An antibody Fv against a helix-turn-helix transcriptional regulator

The binder covered a surface formed by an alanine-rich helix, the tyrosine-bearing loop after it, and neighbouring helices studded with arginines. This surface belonged to a helix-turn-helix transcriptional regulator from Nitrobacteraceae, possibly represented here by a single domain. All structures and changes in binding were predicted by computer, and none was observed experimentally.

Target sequence: METLDSPESVRAAFSGPMVKTGRPTARPQRVEAIPGQTGRLKALRAAYGYTEAAAFARFLDIPVQTYNPFENGARLSLPVALQIVRRIPGMTLDYLYFGKPDGLPLDVARRLGLLDPPGKRSS

Starting Fv: VH: EVKLLESGPGLVAPSESLSITCTISGFSLRWDAVSWIRQPPGKGLEWLGVILPDGFTDFNSLFKSRLSITRDNSKSQVFLEMDSLQTDDTAMYYCAKMVLIGDSDYWGQGTSVTVSS VL: EIVMTQSPKFMSTSIGDRVNITCKATQNVDDFVTWYQQKPGQSPQALIFLASRRYTGVPARFTGSGSGTDFTLTINNVKSEDLADYFCLQQYSDPHTFGSGTKLEIK

Folding the sequences together gives this model.
Amino acid sequence: METLDSPESVRAAFSGPMVKTGRPTARPQRVEAIPGQTGRLKALRAAYGYTEAAAFARFLDIPVQTYNPFENGARLSLPVALQIVRRIPGMTLDYLYFGKPDGLPLDVARRLGLLDPPGKRSS
Amino acid sequence: EVKLLESGPGLVAPSESLSITCTISGFSLRWDAVSWIRQPPGKGLEWLGVILPDGFTDFNSLFKSRLSITRDNSKSQVFLEMDSLQTDDTAMYYCAKMVLIGDSDYWGQGTSVTVSS
Amino acid sequence: EIVMTQSPKFMSTSIGDRVNITCKATQNVDDFVTWYQQKPGQSPQALIFLASRRYTGVPARFTGSGSGTDFTLTINNVKSEDLADYFCLQQYSDPHTFGSGTKLEIK
Repeated sequence: METLDSPESVRAAFSGPMVKTGRPTARPQRVEAIPGQTGRLKALRAAYGYTEAAAFARFLDIPVQTYNPFENGARLSLPVALQIVRRIPGMTLDYLYFGKPDGLPLDVARRLGLLDPPGKRSS
Repeated sequence: EVKLLESGPGLVAPSESLSITCTISGFSLRWDAVSWIRQPPGKGLEWLGVILPDGFTDFNSLFKSRLSITRDNSKSQVFLEMDSLQTDDTAMYYCAKMVLIGDSDYWGQGTSVTVSS
Repeated sequence: EIVMTQSPKFMSTSIGDRVNITCKATQNVDDFVTWYQQKPGQSPQALIFLASRRYTGVPARFTGSGSGTDFTLTINNVKSEDLADYFCLQQYSDPHTFGSGTKLEIK
């Protein structure tokens, strides 16, 4: 499935945050196709106990060589995103692609470190 | 509320086997890994191994030949077995729900194992 | 296996001081580092996950920084209850490995 090519999508693909802090820095890394995607995937698998990509790929029933590129900057494919959603109850495409937690069940959001501690919320 | 509690033999003779049970509550073994860690007296922490939510295990290579980790999901229990204990296996043994990210790590209180002739 | 070289091994400090404890990994671990505090006679307690994020209930004077191979736990405004051993842990690859620990004593 192809995404529409839009000005916002193009800016996101080519723009990384460049913050001048007064430190001399190099920019050695490639721009991620989807900002924050690799960090979210690594955090997601670790939140369910899969600290290595190969273990998570096994859980997803996907060859690790098919999965690994998505943790290394390649755009997460819709088939793999849907498999993640299928295998992790309550996971959403909004979280995977955009980091938006709004549709996540509270337990899933808490696992991912996206909520305040249990004692802070009035219920 | 997440809780883990280790139960072990206390004293083990050299060359014998160790069996420790970790009883859990407040989470499901289907969705959380359980790790085993030990701490020799006055020393640092040693990661021993893990049982993953899908039931696969992985072990520290230094201990792999002597370790077994199994579980019973219906009893909410994880089991550590270690063979051929020697005096340098004397340690506090912990089970833990260790997360890279999430709401918190949870550790049992530990169970002391002494290997003595 | 990834070795976590932790320093210092021992530190004696005064209440109100700022303390830095470092861990160096022998290879890249991204930000998959957890910092633990172990008070005398207790199980380890997690302070910081993903190198820089505090667990719930951890006082703001504990901060973590770093990525890749170099990591620092900073304790600002040290208090008497901070008397403990401190450990880093990498969870990037199996086997997970702890640093050797830092004993913090209060003068």

Residues were numbered sequentially along each chain, without an antibody numbering scheme. Each mutant was compared with the parent sequence, meaning the best design up to that point.

1. The first mutant had isoleucine in place of heavy Leu52, which packed on target Tyr50, and methionine in place of light His96, which hydrogen-bonded to target Thr51. The predicted effect was strongly negative, and no reliable binding arrangement emerged. Altered packing or the missing hydrogen bond could have been responsible.

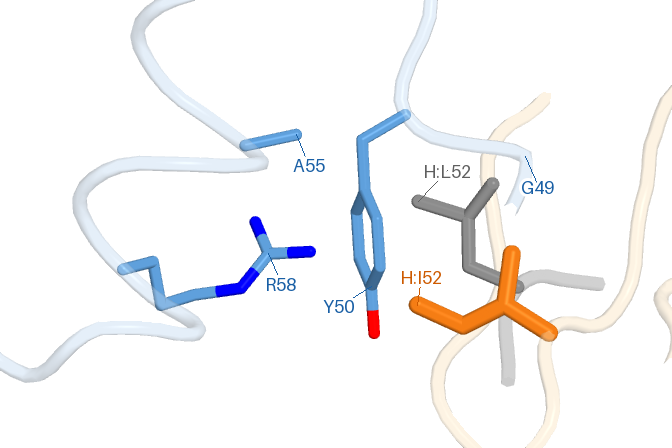
Isoleucine in place of heavy Leu52 near target Tyr50 and Arg58, with the old side chain gray, the new one orange and target residues blue. Only one of the repeated predictions is pictured each time, with dashes for its possible hydrogen bonds; the discussion ignores those that don't recur across predictions.

2. Leucine was put in place of heavy Ile101, which lay against target Ala43 and Leu112, and tyrosine in place of light Phe32, which grazed target Lys42 and Thr51. Together they had a negative predicted effect. Leucine kept both partners and tyrosine brushed only Lys42, differences too small to explain the result.

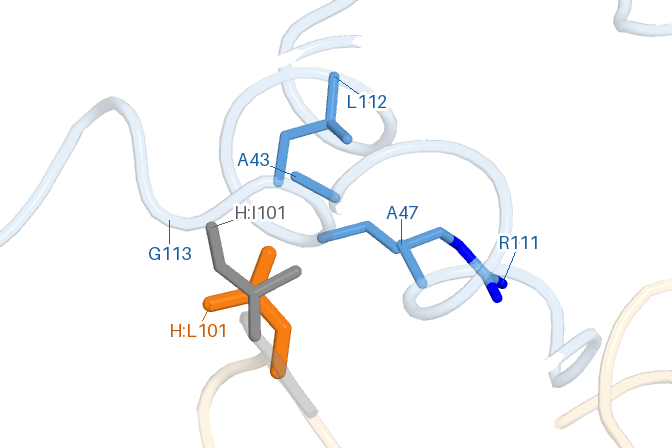
Leucine in place of heavy Ile101, with target Ala43, Ala47 and Leu112.

3. Heavy Gly102 lightly touched target Arg110, Arg111 and Gly113, while light Asp30 formed a salt bridge with target Lys42. With aspartate in place of the glycine and threonine in place of Asp30, the predicted effect was very negative. The complex could not be modelled with confidence. Crowding where glycine had left room, or loss of the salt bridge, may have contributed.

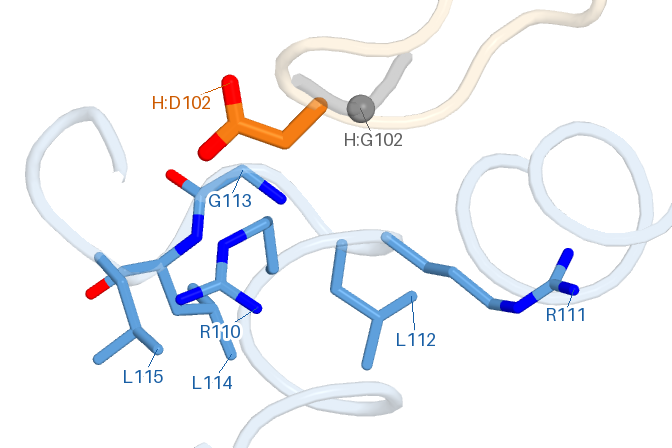
Aspartate in place of heavy Gly102, beside target Arg110, Arg111 and Gly113.

4. This mutant carried glutamate in place of heavy Asp32, the salt-bridge partner of target Arg111, and leucine in place of heavy Asp54. Asp54 paired with target Arg58 and met target Tyr50 through packing and a backbone hydrogen bond. The predicted effect was sharply negative, leaving the binding position uncertain. Leucine could not form a salt bridge, and the longer glutamate may have misplaced its charge.

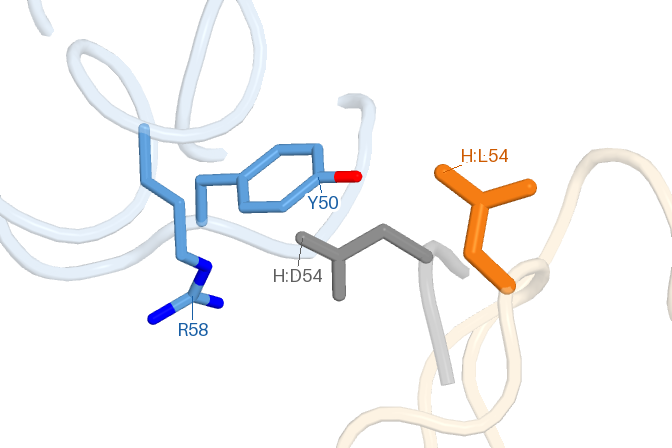
Leucine in place of heavy Asp54, with target Tyr50 and Arg58.

5. Glutamate in place of heavy Leu52 was the sole replacement, at a position that rested on target Tyr50. A large negative effect was predicted, with no dependable model of the complex. A carboxylate is costly to remove from water and was probably a poor substitute for leucine against the aromatic ring.

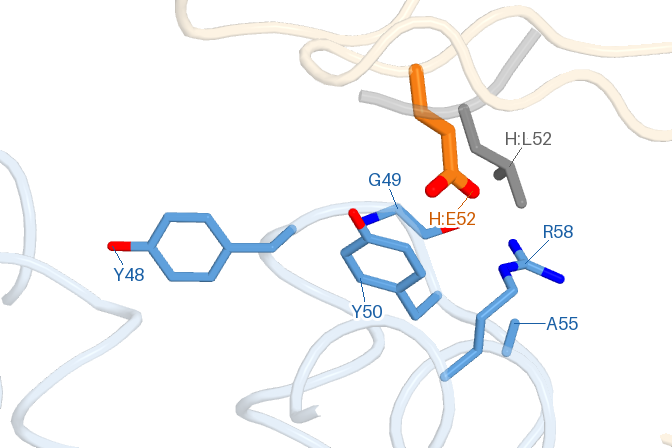
Glutamate in place of heavy Leu52, near target Tyr50, Ala55 and Arg58.

6. Serine went in place of light Tyr92, which skimmed target Thr51 and Glu52, and aspartate in place of light Ser93, which skimmed Glu52. The predicted effect was negative, and the Fv could not be placed reliably. Added negative charge near Glu52 may have been repulsive, or the tyrosine may have supported its loop.

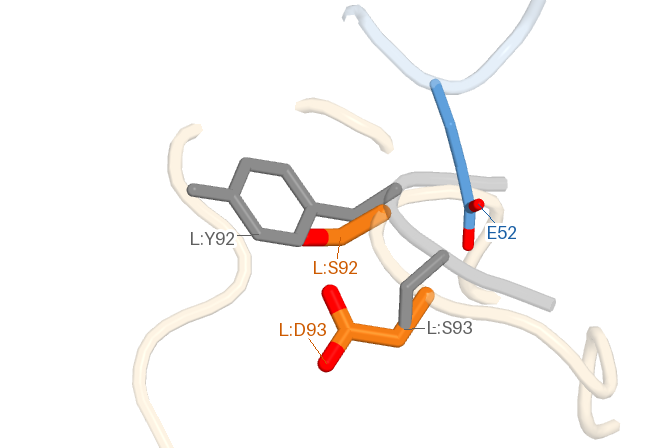
Serine in place of light Tyr92 and aspartate in place of light Ser93, with target Glu52.

7. Arginine was introduced in place of light Phe32, which made only glancing contact with target Lys42 and Thr51. The predicted effect was strongly positive, and this mutant became the parent sequence. The arginine itself only brushed Lys42. Elsewhere, heavy Asp54 gained another hydrogen bond to target Tyr50 and heavy Ile101 reached target Ala46, while heavy Asp103 lost its packing on target Arg110. The benefit may have been indirect, since the local contact did not explain it.

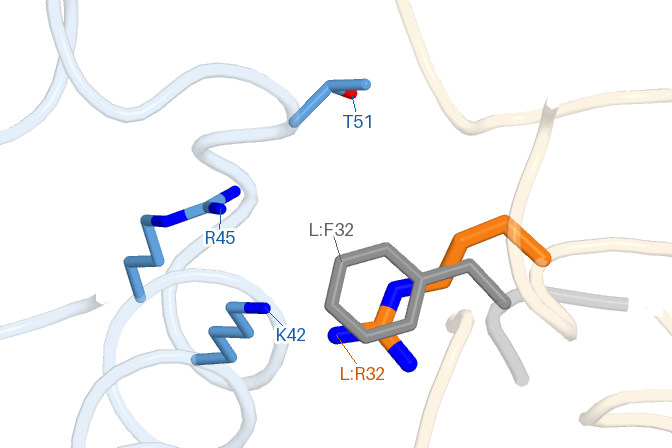
Arginine in place of light Phe32, with target Lys42, Arg45 and Thr51.

8. Lysine in place of heavy Asp32 reversed the charge of the residue paired with target Arg111. On its own this had a severely negative predicted effect, and no trustworthy complex was obtained. Two positive groups facing each other probably turned attraction into repulsion.

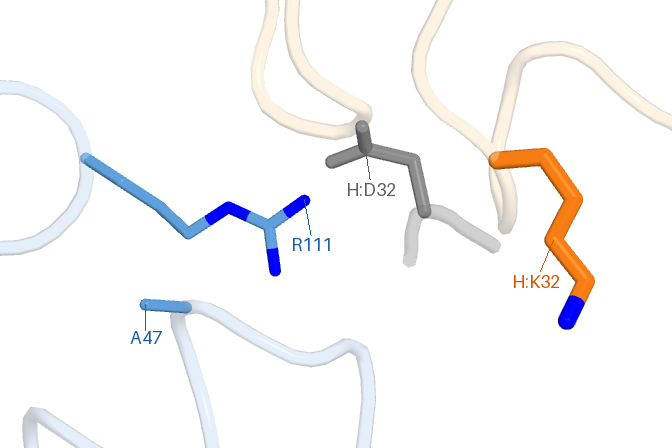
Lysine in place of heavy Asp32, with target Ala47 and Arg111.

9. The next mutant had arginine in place of heavy Pro53, which packed against target Tyr50, and asparagine in place of light Asp30, which by then lacked a stable target contact. The predicted effect was heavily negative, with the orientation of the Fv unresolved. Losing the compact, rigid proline was a plausible cause, although the replacements were not separated.

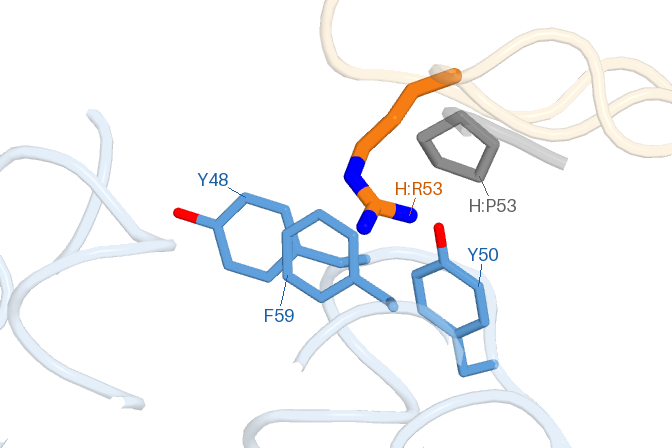
Arginine in place of heavy Pro53, among target Tyr48, Tyr50 and Phe59.

10. Tryptophan in place of heavy Leu52, the neighbour of target Tyr50, was combined with alanine in place of light Ser93, which grazed target Thr51 and Glu52. The pair had a large negative predicted effect and gave no convincing arrangement. The indole may have been too bulky, though the serine hydroxyl was also lost.

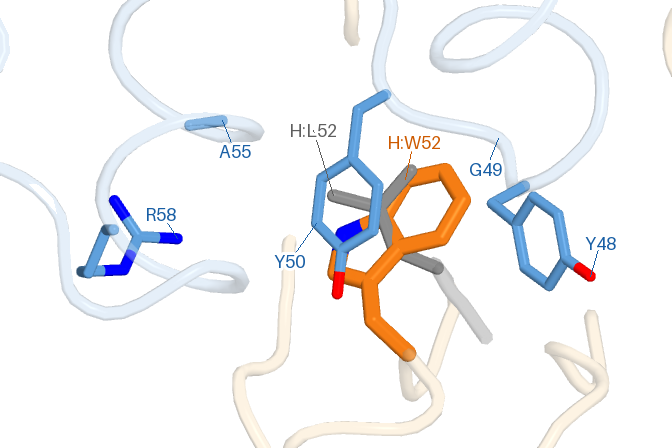
Tryptophan in place of heavy Leu52, near target Tyr48, Tyr50 and Arg58.

11. Leucine was put in place of heavy Pro53, which lay against target Tyr50, with glycine in place of light Ser93, at the fringe of target Thr51 and Glu52. The predicted effect was strongly negative, and the complex was poorly defined. Both replacements allowed more backbone freedom and may have loosened their loops.

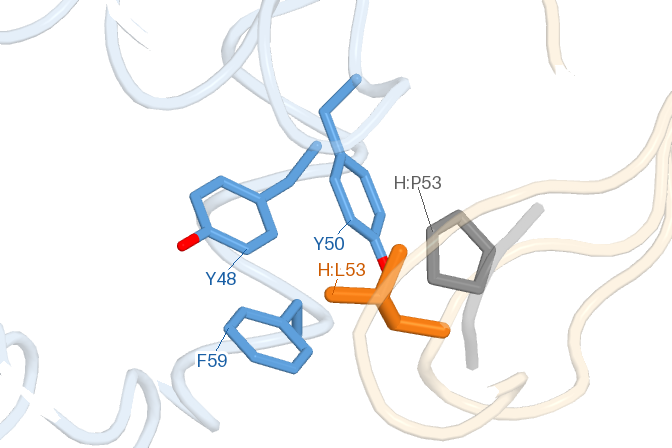
Leucine in place of heavy Pro53, with target Tyr48, Tyr50 and Phe59.

12. Heavy Asp54 hydrogen-bonded to and packed on target Tyr50 and paired with target Arg58, whereas light Tyr92 only skirted target Thr51 and Glu52. Asparagine in place of the former and aspartate in place of the latter had a very negative predicted effect. No reliable binding mode was found. Asparagine retained the shape but lacked the charge suited to Arg58, and the new aspartate may have repelled Glu52.

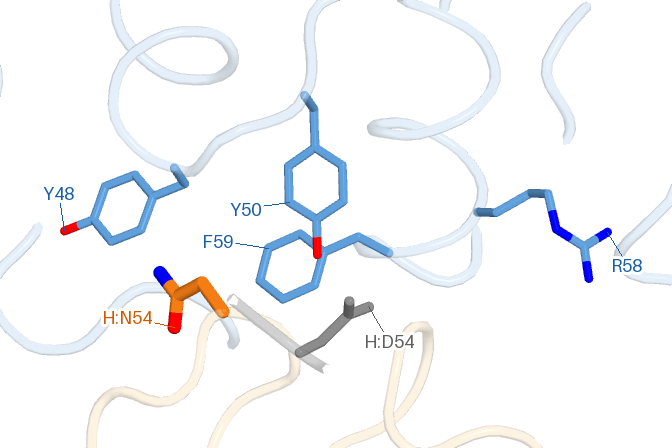
Asparagine in place of heavy Asp54, with target Tyr50 and Arg58.

13. Glutamate was put in place of both heavy Asp103, which just reached target Arg110, and light Tyr55, which had no consistent target contact. The predicted effect was positive, and both replacements were carried forward. Glu103 packed on Arg110, perhaps through its extra reach, and light Ser93 gained a hydrogen bond to target Glu52. Light Glu55 made no lasting contact, so its share was unknown.

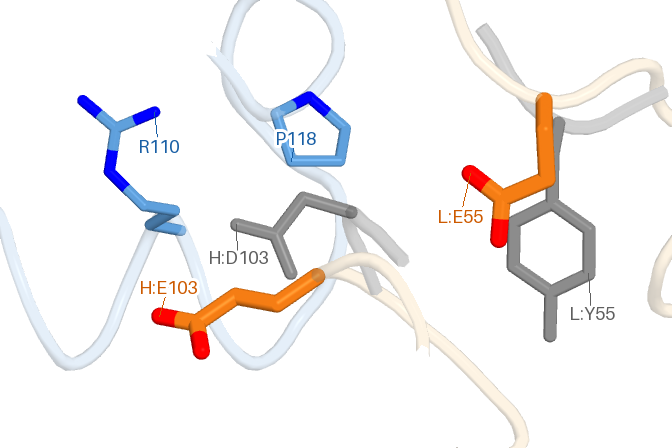
Glutamate in place of heavy Asp103 and light Tyr55, with target Arg110 and Pro118.

14. Isoleucine went in place of heavy Leu100, which packed on target Ala46, and valine in place of heavy Ile101, which covered target Ala43, Ala46 and Ala47. A positive effect was predicted, making this the new parent sequence. Ile100 kept Ala46, Val101 kept Ala46 and Ala47, and heavy Pro53 gained packing on target Tyr48. The two beta-branched side chains may together have fitted the flat helix face more closely.

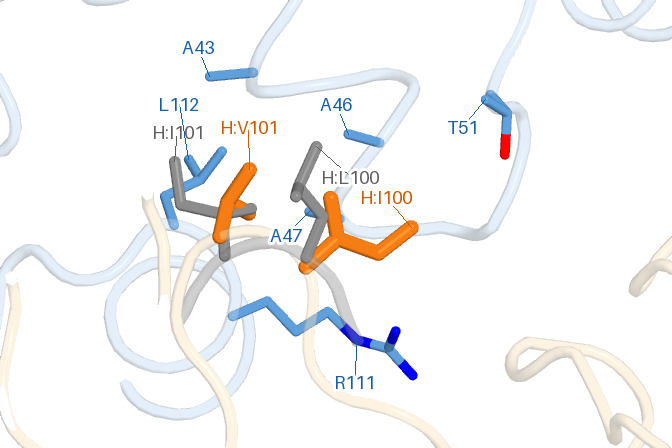
Isoleucine in place of heavy Leu100 and valine in place of heavy Ile101, with target Ala43, Ala46 and Ala47.

15. Histidine was tried in place of heavy Val101, which sat on target Ala46 and Ala47. The predicted effect was strongly negative. Histidine packed on target Ala43 instead, suggesting that its larger, polar ring could not occupy the small nonpolar site.

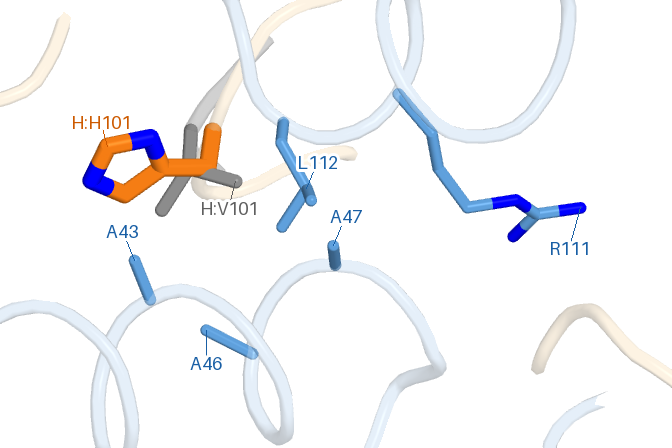
Histidine in place of heavy Val101, with target Ala43, Ala46 and Ala47.

16. This mutant had leucine in place of heavy Ala33, which grazed target Gly49, and glutamate in place of light Asp30, which grazed target Lys42. Their predicted effect was sharply negative. Glu30 still only brushed Lys42, while Leu33 packed on Gly49 and the Fv shifted. New contacts formed with target Gly49, Tyr50 and Thr51, but heavy Pro53 left target Tyr48, and light Ser93 and Asp94 lost their hydrogen bonds to target Glu52. The added bulk may have displaced the binder.

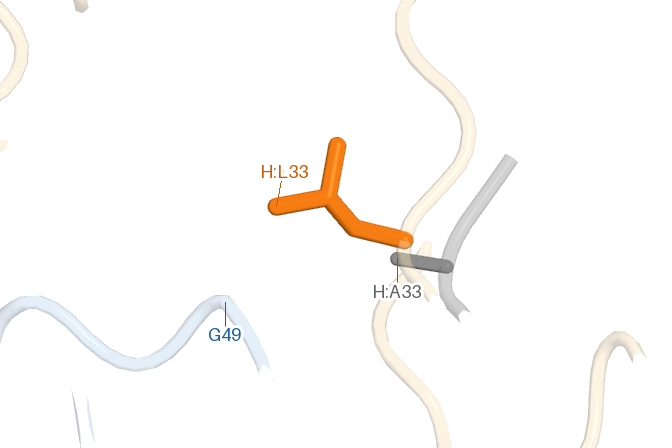
Leucine in place of heavy Ala33, beside target Gly49.

17. Serine in place of heavy Asp32, the partner of target Arg111, was paired with leucine in place of heavy Ile100, which lay on target Ala46. The predicted effect was strongly negative, with no dependable complex. Because earlier parent sequences had tolerated Leu100, the lost salt bridge was the likelier cause.

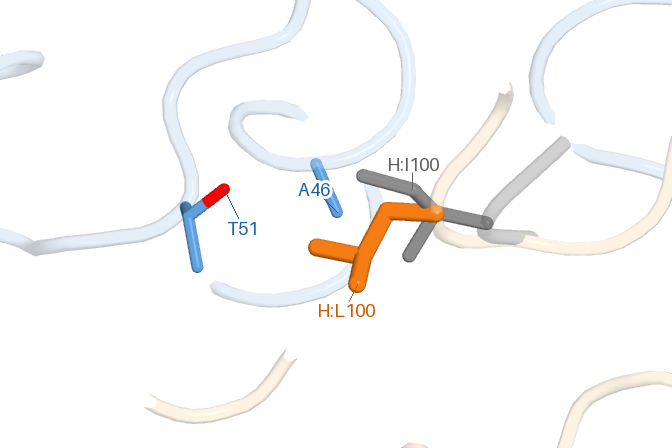
Leucine in place of heavy Ile100, with target Ala46 and Thr51.

The best design was mutant 14, predicted to bind far better than the starting Fv, with a confidently modelled interface. It carried light Arg32 and Glu55 and heavy Ile100, Val101 and Glu103.

Final Fv: VH: EVKLLESGPGLVAPSESLSITCTISGFSLRWDAVSWIRQPPGKGLEWLGVILPDGFTDFNSLFKSRLSITRDNSKSQVFLEMDSLQTDDTAMYYCAKMVIVGESDYWGQGTSVTVSS VL: EIVMTQSPKFMSTSIGDRVNITCKATQNVDDRVTWYQQKPGQSPQALIFLASRRETGVPARFTGSGSGTDFTLTINNVKSEDLADYFCLQQYSDPHTFGSGTKLEIK

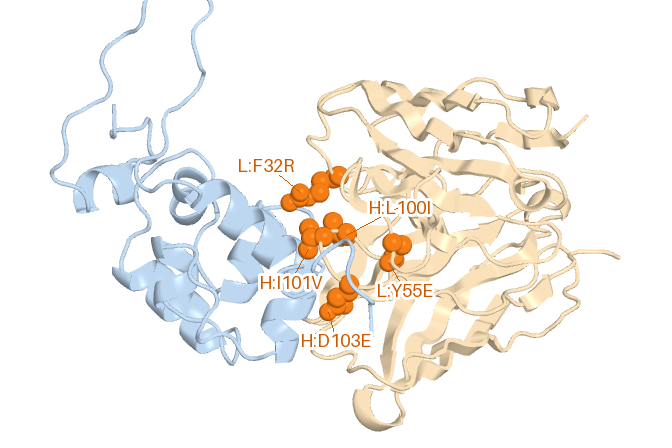
The final complex, with the target pale blue, the binder pale orange and side chains differing from the start as orange spheres.

The predictions favored aspartates at heavy 32 and 54, opposite target Arg111 and Arg58, with nonpolar packing around them. Heavy Trp31 lay on target Tyr48, Phe59 and Pro89, heavy Leu52 and Pro53 on Tyr50, and heavy Phe56 on Arg58, although Trp31 and Phe56 were never varied. The target's alanine face suited compact aliphatic residues at heavy 100 and 101, and heavy Glu103 finally rested against target Arg111. On the light chain, the models favored arginine at 32, which in the final complex hydrogen-bonded to the backbone of target Lys42, and retained Ser93 and His96 as hydrogen-bond partners for target Glu52 and Thr51.

Single replacements argued against positive charge at heavy 32, a carboxylate at heavy 52 and histidine at heavy 101. Less certainly, because the evidence came from paired replacements, the predictions disfavored extra bulk at heavy 33 and 52, loss of heavy Pro53 or the charge of heavy Asp54, and further acidic residues near target Glu52.